The target is a bacterial acetyltransferase.

Target sequence: MNDSIAHEPRQLLILGARSFAREVADLVSDVPQLQLAGFVENTDRKLCSEMIDGLPVHWVDDISEMAATHWCVCAFGSTKRIAFIRQAEAMGFRFASVIHPTARISRRSIIGDGSIISSGVQIATNTRIGRHALINRGALIGHDIVTGECISVGPGANIGGACRIQSGCYIGMGAIVIERLSIGEGSVVAAGAVVHRDVPAHVLVAGVPAVALKHGVDGL

Starting binder sequence: GDYFDKDEFVEKFTDVAYDFMSEHGLDIDKEELREDFQEILSDHDLDKEQAFYLLSQYVLYLLMEEDKEDLMEEFLKIAYKAFGS

Predicted starting complex, target first:
Amino acid sequence: MNDSIAHEPRQLLILGARSFAREVADLVSDVPQLQLAGFVENTDRKLCSEMIDGLPVHWVDDISEMAATHWCVCAFGSTKRIAFIRQAEAMGFRFASVIHPTARISRRSIIGDGSIISSGVQIATNTRIGRHALINRGALIGHDIVTGECISVGPGANIGGACRIQSGCYIGMGAIVIERLSIGEGSVVAAGAVVHRDVPAHVLVAGVPAVALKHGVDGL
Amino acid sequence: GDYFDKDEFVEKFTDVAYDFMSEHGLDIDKEELREDFQEILSDHDLDKEQAFYLLSQYVLYLLMEEDKEDLMEEFLKIAYKAFGS
Repeated sequence: MNDSIAHEPRQLLILGARSFAREVADLVSDVPQLQLAGFVENTDRKLCSEMIDGLPVHWVDDISEMAATHWCVCAFGSTKRIAFIRQAEAMGFRFASVIHPTARISRRSIIGDGSIISSGVQIATNTRIGRHALINRGALIGHDIVTGECISVGPGANIGGACRIQSGCYIGMGAIVIERLSIGEGSVVAAGAVVHRDVPAHVLVAGVPAVALKHGVDGL
Repeated sequence: GDYFDKDEFVEKFTDVAYDFMSEHGLDIDKEELREDFQEILSDHDLDKEQAFYLLSQYVLYLLMEEDKEDLMEEFLKIAYKAFGS
């Protein structure tokens, strides 16, 4: 028996219990394939003494038995969420993507597991979004883009076609990345920046046109 | 003429940014902050408005890195009052 259980919504735990986790919970309420079951906290046990929207907030050490029956998604805006993700993976959890129904994603594009694609996002043809990406509301993702894992793309950002966005990058709210550029691993594009040249790994860029402000950064 | 003294601007901006961040509990090394600001401005032909913008963006980045996004508006008000016109 039977893959008809696939008609039952997946039970979902949101990793995180802060303001962005509530935003993701709201997105999940519009996704009939998912049933929000609760939240998980790994840094402040005091948050586990309260409910969010009538749902429990679990301490991370208390959830291991749920790995067999529940899926996760990580709702930290920071690209540093990879640490919490790896903690849950080590416990045996699988990750579900949260794709809001108002997002328009080309049938020729692929979204990695554990990613959050918020309301109003558009993803053009032949694009590959890596695992655990966060693509926030209204972002415009061009054609033929390839991203690494754990990227964050802020609200309203516009990424031109044929870009390569390496793992752990943070693209700020309303930033513009011109087509055919590479953004190196762990780099940060400040809100509102216009990136017109390749960005090396681990660099913070800002401005119109964007210039380097700091080397040695690792996401945001 | 109206020439822009980067060293003087960096000194004053460092004082304002350090005082703000220190007041709000960020553990920032003032000399390291000064050196970062100097580096940001050293490779660019900038006017005062561009310098203000870029150094402000760096402070906003530092606030975000410390989970202090709620302080961004307050910092910008203080910085604009001190350096804007």

Every structure and outcome described here came from computational prediction, and none was confirmed by experiment.

## Candidate 1: D36E

The first replacement was D36E, in the binder's second helix, where D36 formed a salt bridge with target K214. Per the model, D36E probably lowered affinity for the target, and the starting design remained the reference, the best design so far.

The variant could not be placed reliably. Glutamate keeps the negative charge but adds a methylene group, so the reach of the side chain may have mattered.

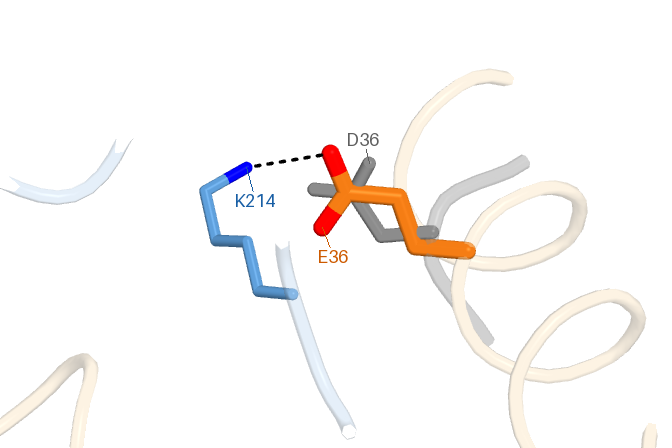
D36E is shown near target K214, with the old side chain gray, the new one orange and target residues blue, as in all the close-ups. Only one of the repeated predictions is pictured each time, with dashes for its possible hydrogen bonds; the discussion ignores those that don't recur across predictions.

## Candidate 2: L54H

L54H altered the binder's third helix, where L54 rested against target A206, V211 and L213. Judged against the reference, the variant's predicted hold was looser, and it was dropped.

Its position on the target was uncertain. Those strand residues form a nonpolar patch, which probably suited leucine better than a polar imidazole ring.

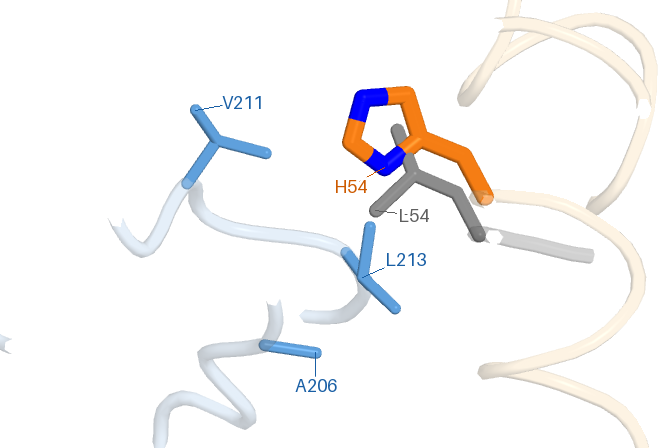
L54H is shown with target A206, V211 and L213.

## Candidate 3: E39D+H44N

In E39D+H44N, binder E39 in the second helix had no lasting target contact, while H44, in a loop, touched target V211. With this pair, predicted affinity increased, and the candidate became the reference.

D39 stayed clear of the target and N44 still touched V211. The contacts did not explain the gain, and neither replacement could be credited alone.

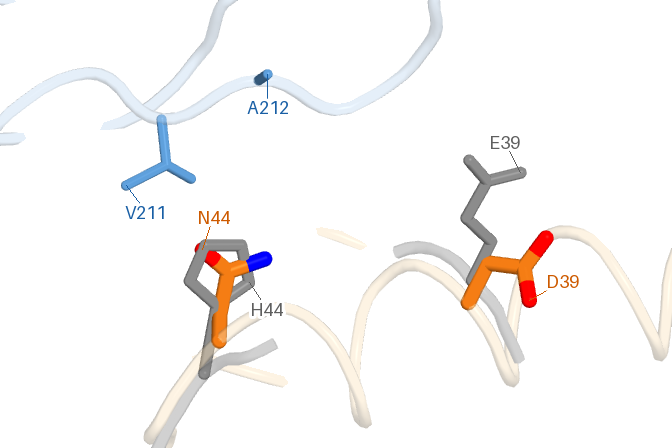
H44N and E39D are shown with target V211 and A212.

## Candidate 4: E65Q

E65Q changed a residue in the binder's third helix that only grazed target L220. Per the model, E65Q probably boosted affinity, and it was carried forward.

Q65 lay more fully against L220. Elsewhere, binder D36 came into closer contact with target K214, while binder Y58 lost a hydrogen bond to that lysine. The better fit against L220 may have helped, though these shifts left the cause unclear.

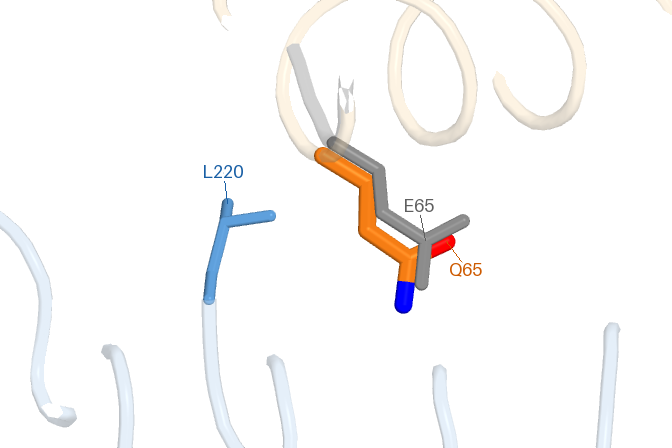
E65Q is shown beside target L220.

## Candidate 5: L54Q+Y61E

L54Q+Y61E changed two positions on the binder's third helix. L54 covered target A206, V211 and L213, and Y61 lay against target V188, L204, V217 and L220. Compared with the reference, the variant's modelled hold was far looser, and it was discarded.

No dependable arrangement emerged. Burying an amide or a carboxylate against nonpolar side chains costs hydration with little in return, so either replacement could have done the damage.

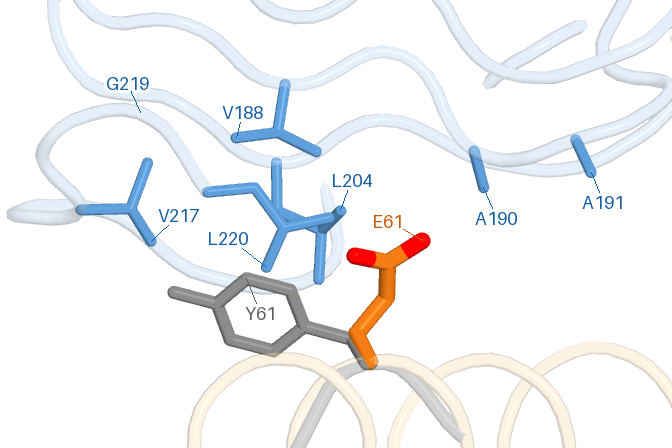
Y61E is shown laid onto the reference's pose, with target V188, A190, A191, L204, V217, G219 and L220.

## Candidate 6: Q57Y+Y58M

Q57Y+Y58M replaced neighbors in the third helix. Binder Q57 touched target A206, and binder Y58 leaned on target L204 and K214. With both replacements, expected affinity decreased, so the reference stood.

Y57 met target A190 and L213 instead, while M58 only brushed L213 and K214. Binder Y61 and Q65 gained hydrogen bonds to the backbone of target G219, but binder D36 fitted less closely against K214 and binder M64 left target Y170. The new hydrogen bonds apparently did not make up for the lost packing.

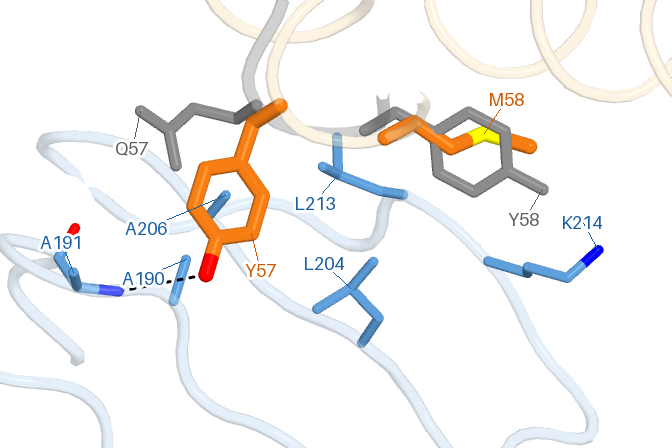
Q57Y and Y58M are shown with target A190, A191, L204, A206, L213 and K214.

## Candidate 7: D36A+I40Y

D36A+I40Y lay in the second helix, where binder D36 paired with target K214 and binder I40 touched target L213. According to the model, the pair probably lowered affinity sharply, and it was not kept.

The model found no convincing placement. Alanine cannot form a salt bridge, and tyrosine may have been too bulky beside L213, but the two effects could not be separated.

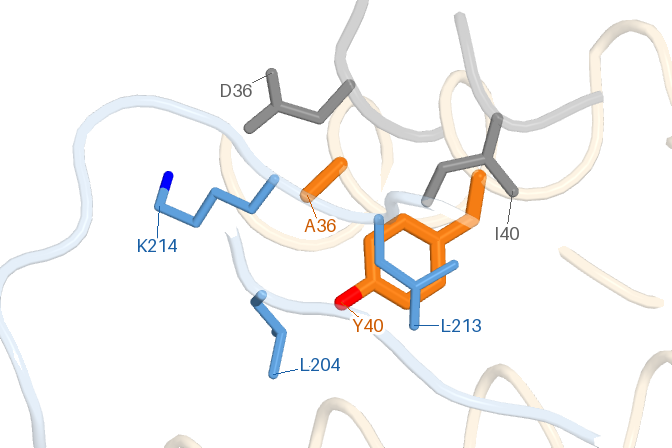
I40Y and D36A are shown with target L204, L213 and K214.

## Candidate 8: Y61F

Y61F removed the hydroxyl from the binder ring that sat against target V188, L204, V217 and L220. Judged against the reference, the variant's predicted hold was firmer, and it became the new reference.

F61 kept the same partners. This nonpolar cluster probably welcomed the aromatic ring but offered little to a hydroxyl.

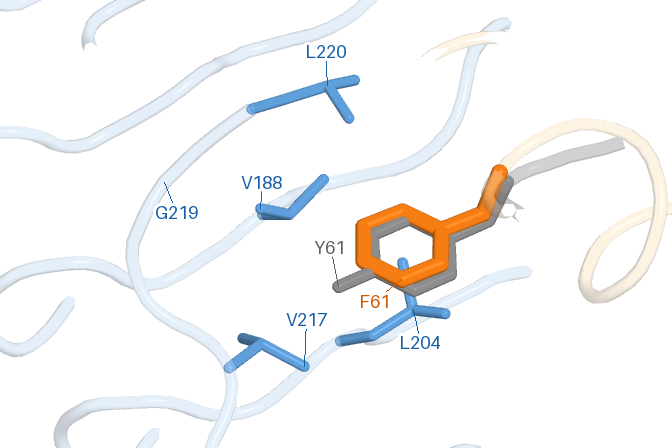
Y61F is shown with target V188, L204, V217, G219 and L220.

## Candidate 9: Q57L

Q57L replaced the binder glutamine that touched target A206. With leucine there, predicted affinity fell steeply, and Q57 was retained.

The binding arrangement became uncertain, so no contacts could explain the loss. Both branched leucine and the earlier, bulky tyrosine may have fitted less well than a slender, flexible glutamine, though tyrosine was never tried alone.

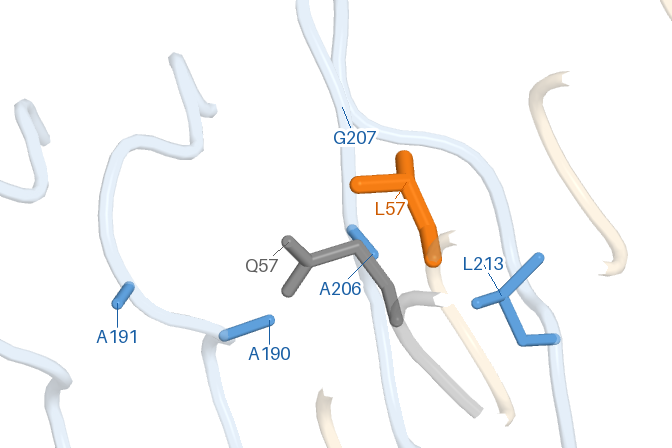
Q57L is shown with target A190, A191, A206, G207 and L213.

## Candidate 10: M64T

M64T shortened a side chain in the binder's third helix that reached target Y170 and L220. Per the model, M64T probably reduced affinity greatly, and it was set aside.

T64 kept L220 but no longer reached Y170. Threonine offers less nonpolar surface than methionine and is less favorable in a helix, and either could have contributed.

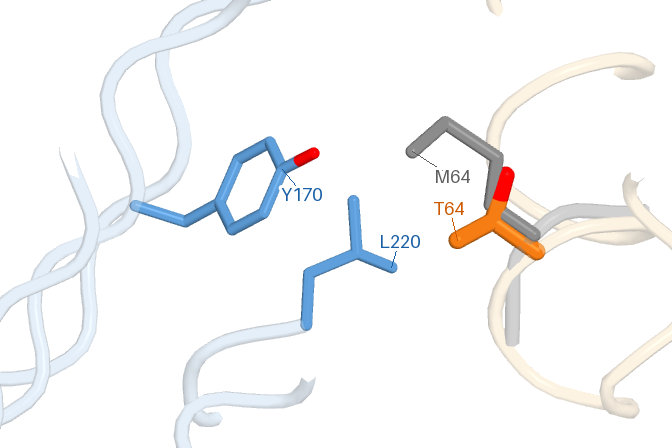
M64T is shown with target Y170 and L220.

## Candidate 11: L76E

L76E lay in the binder's fourth helix, where L76 made no persistent target contact. Relative to the reference, the variant's computed hold was firmer, and E76 was carried forward.

E76 also stayed away from the target, so contacts gave no explanation. An indirect effect on the binder's fold or overall charge was possible.

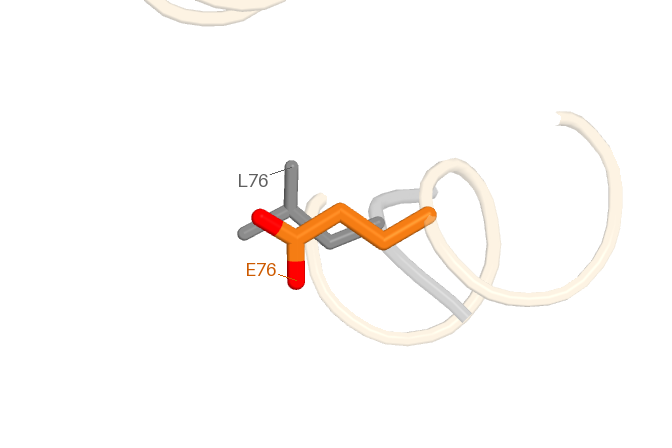
L76E is shown with no target residue close enough to be drawn.

## Candidate 12: D36K

D36K reversed the charge of the binder residue that lay against target K214 and formed a salt bridge with it. With this reversal, expected affinity decreased sharply, and the reference was unchanged.

The variant had no reliable placement, plausibly because the two lysines repelled each other. Taken with D36E, this suggested that both negative charge and short length suited the position.

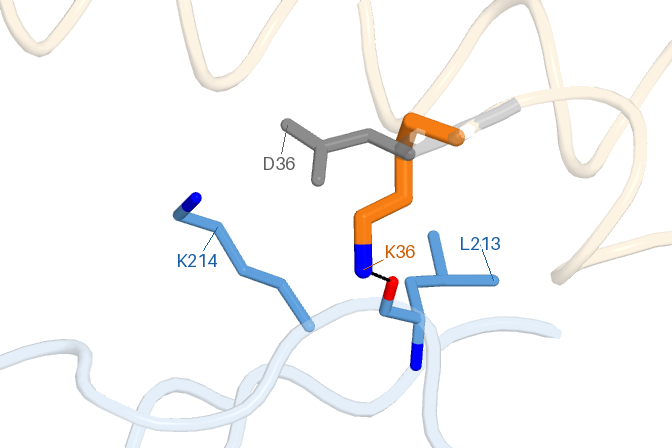
D36K is shown with target L213 and K214.

## Candidate 13: Y58R+F61W

Y58R+F61W replaced two aromatic residues in the third helix. Binder Y58 touched target L204 and K214, and binder F61 met target V188, L204, V217 and L220. Per the model, the pair probably cut affinity severely, and it was dropped.

The complex could not be modelled with confidence. Arginine would bring positive charge near K214, and tryptophan might crowd the nonpolar cluster, but neither was tested alone.

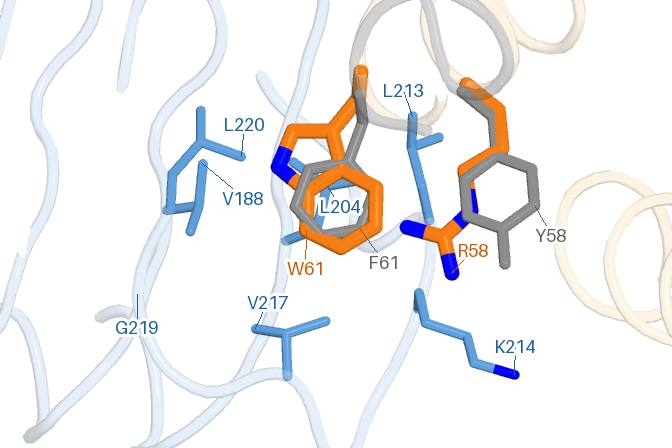
F61W and Y58R are shown laid onto the reference's pose, with target V188, L204, L213, K214, V217, G219 and L220.

## Candidate 14: M21L+Q65D

In M21L+Q65D, binder M21 in the first helix had no stable target contact, and binder Q65 only skimmed target L220 in the current reference. Judged against that reference, the variant's predicted hold was firmer, and both replacements were kept.

L21 remained off the interface, while D65 settled against L220 and formed a salt bridge with target K80. Binder Y58 traded target L204 for L213 and regained its hydrogen bond to K214, which binder F61 now also touched and D36 met less closely. The new salt bridge was a plausible cause, though M21L may have contributed. Glutamate had made no such bridge here, so aspartate's geometry perhaps mattered as well as its charge.

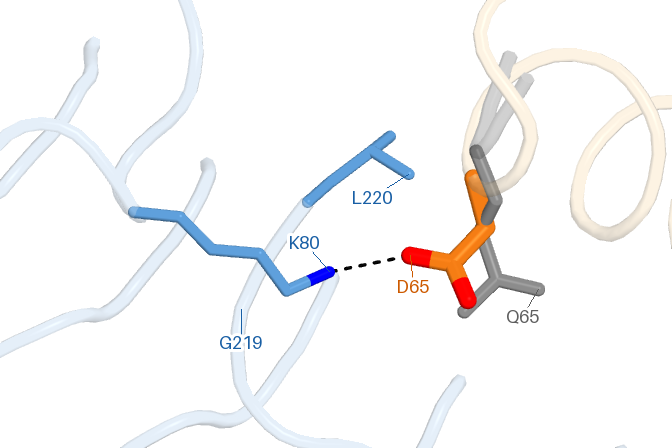
Q65D is shown with target K80, G219 and L220.

## Candidate 15: L54K+D65S

L54K+D65S changed binder L54, which covered target A206, V211 and L213, and binder D65, which engaged target K80 and L220. With these replacements, predicted affinity dropped substantially, and the reference stood.

K54 kept only L213, while S65 lost the salt bridge and hardly reached L220. Binder N44 left V211, and Y58 lost L213 and its hydrogen bond to K214, although D36 moved against that lysine. Losses at both replaced positions probably contributed.

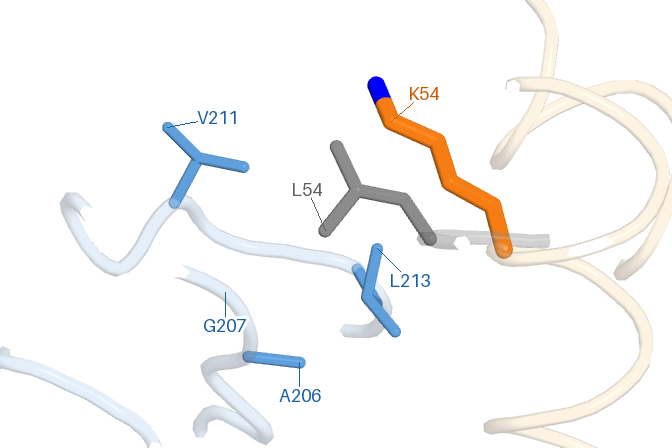
L54K is shown with target A206, G207, V211 and L213.

## What the predictions favored

Candidate 14 was the best design overall, with a confidently modelled interface and predicted binding far stronger than the start's. It differed from the start by M21L+E39D+H44N+Y61F+E65D+L76E.

Final binder sequence: GDYFDKDEFVEKFTDVAYDFLSEHGLDIDKEELREDFQDILSDNDLDKEQAFYLLSQYVLFLLMDEDKEDLMEEFEKIAYKAFGS

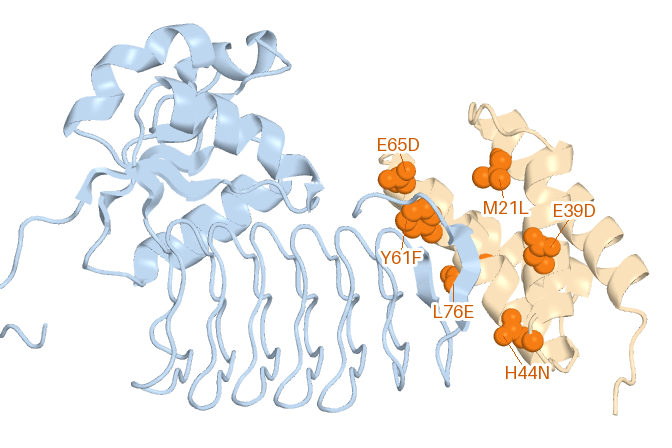
The whole final complex is shown with the target pale blue, the binder pale orange and side chains that differ from the start as orange spheres.

The predictions favored a mostly nonpolar interface carried by the binder's third helix: leucine at 54 against target A206, V211 and L213, phenylalanine at 61 against the cluster of V188, L204, V217 and L220, and long, flexible methionine at 64 beside L220. Binder I40 and N44 extended the contact along target L213 and V211.

Polar groups were favored at particular sites: glutamine at binder position 57 beside target A206, tyrosine at 58 hydrogen bonding to K214, and aspartate at 65 pairing with K80. Aspartate at 36 also outperformed every alternative tried, although it was not among the final model's steady contacts.

The predictions argued against polar or charged residues at 54, leucine at 57, threonine at 64, and a longer or positive side chain at 36. Glutamate or tryptophan at 61, methionine or arginine at 58, tyrosine at 40 or 57, and serine at 65 also looked worth avoiding, but each was tried only alongside another replacement.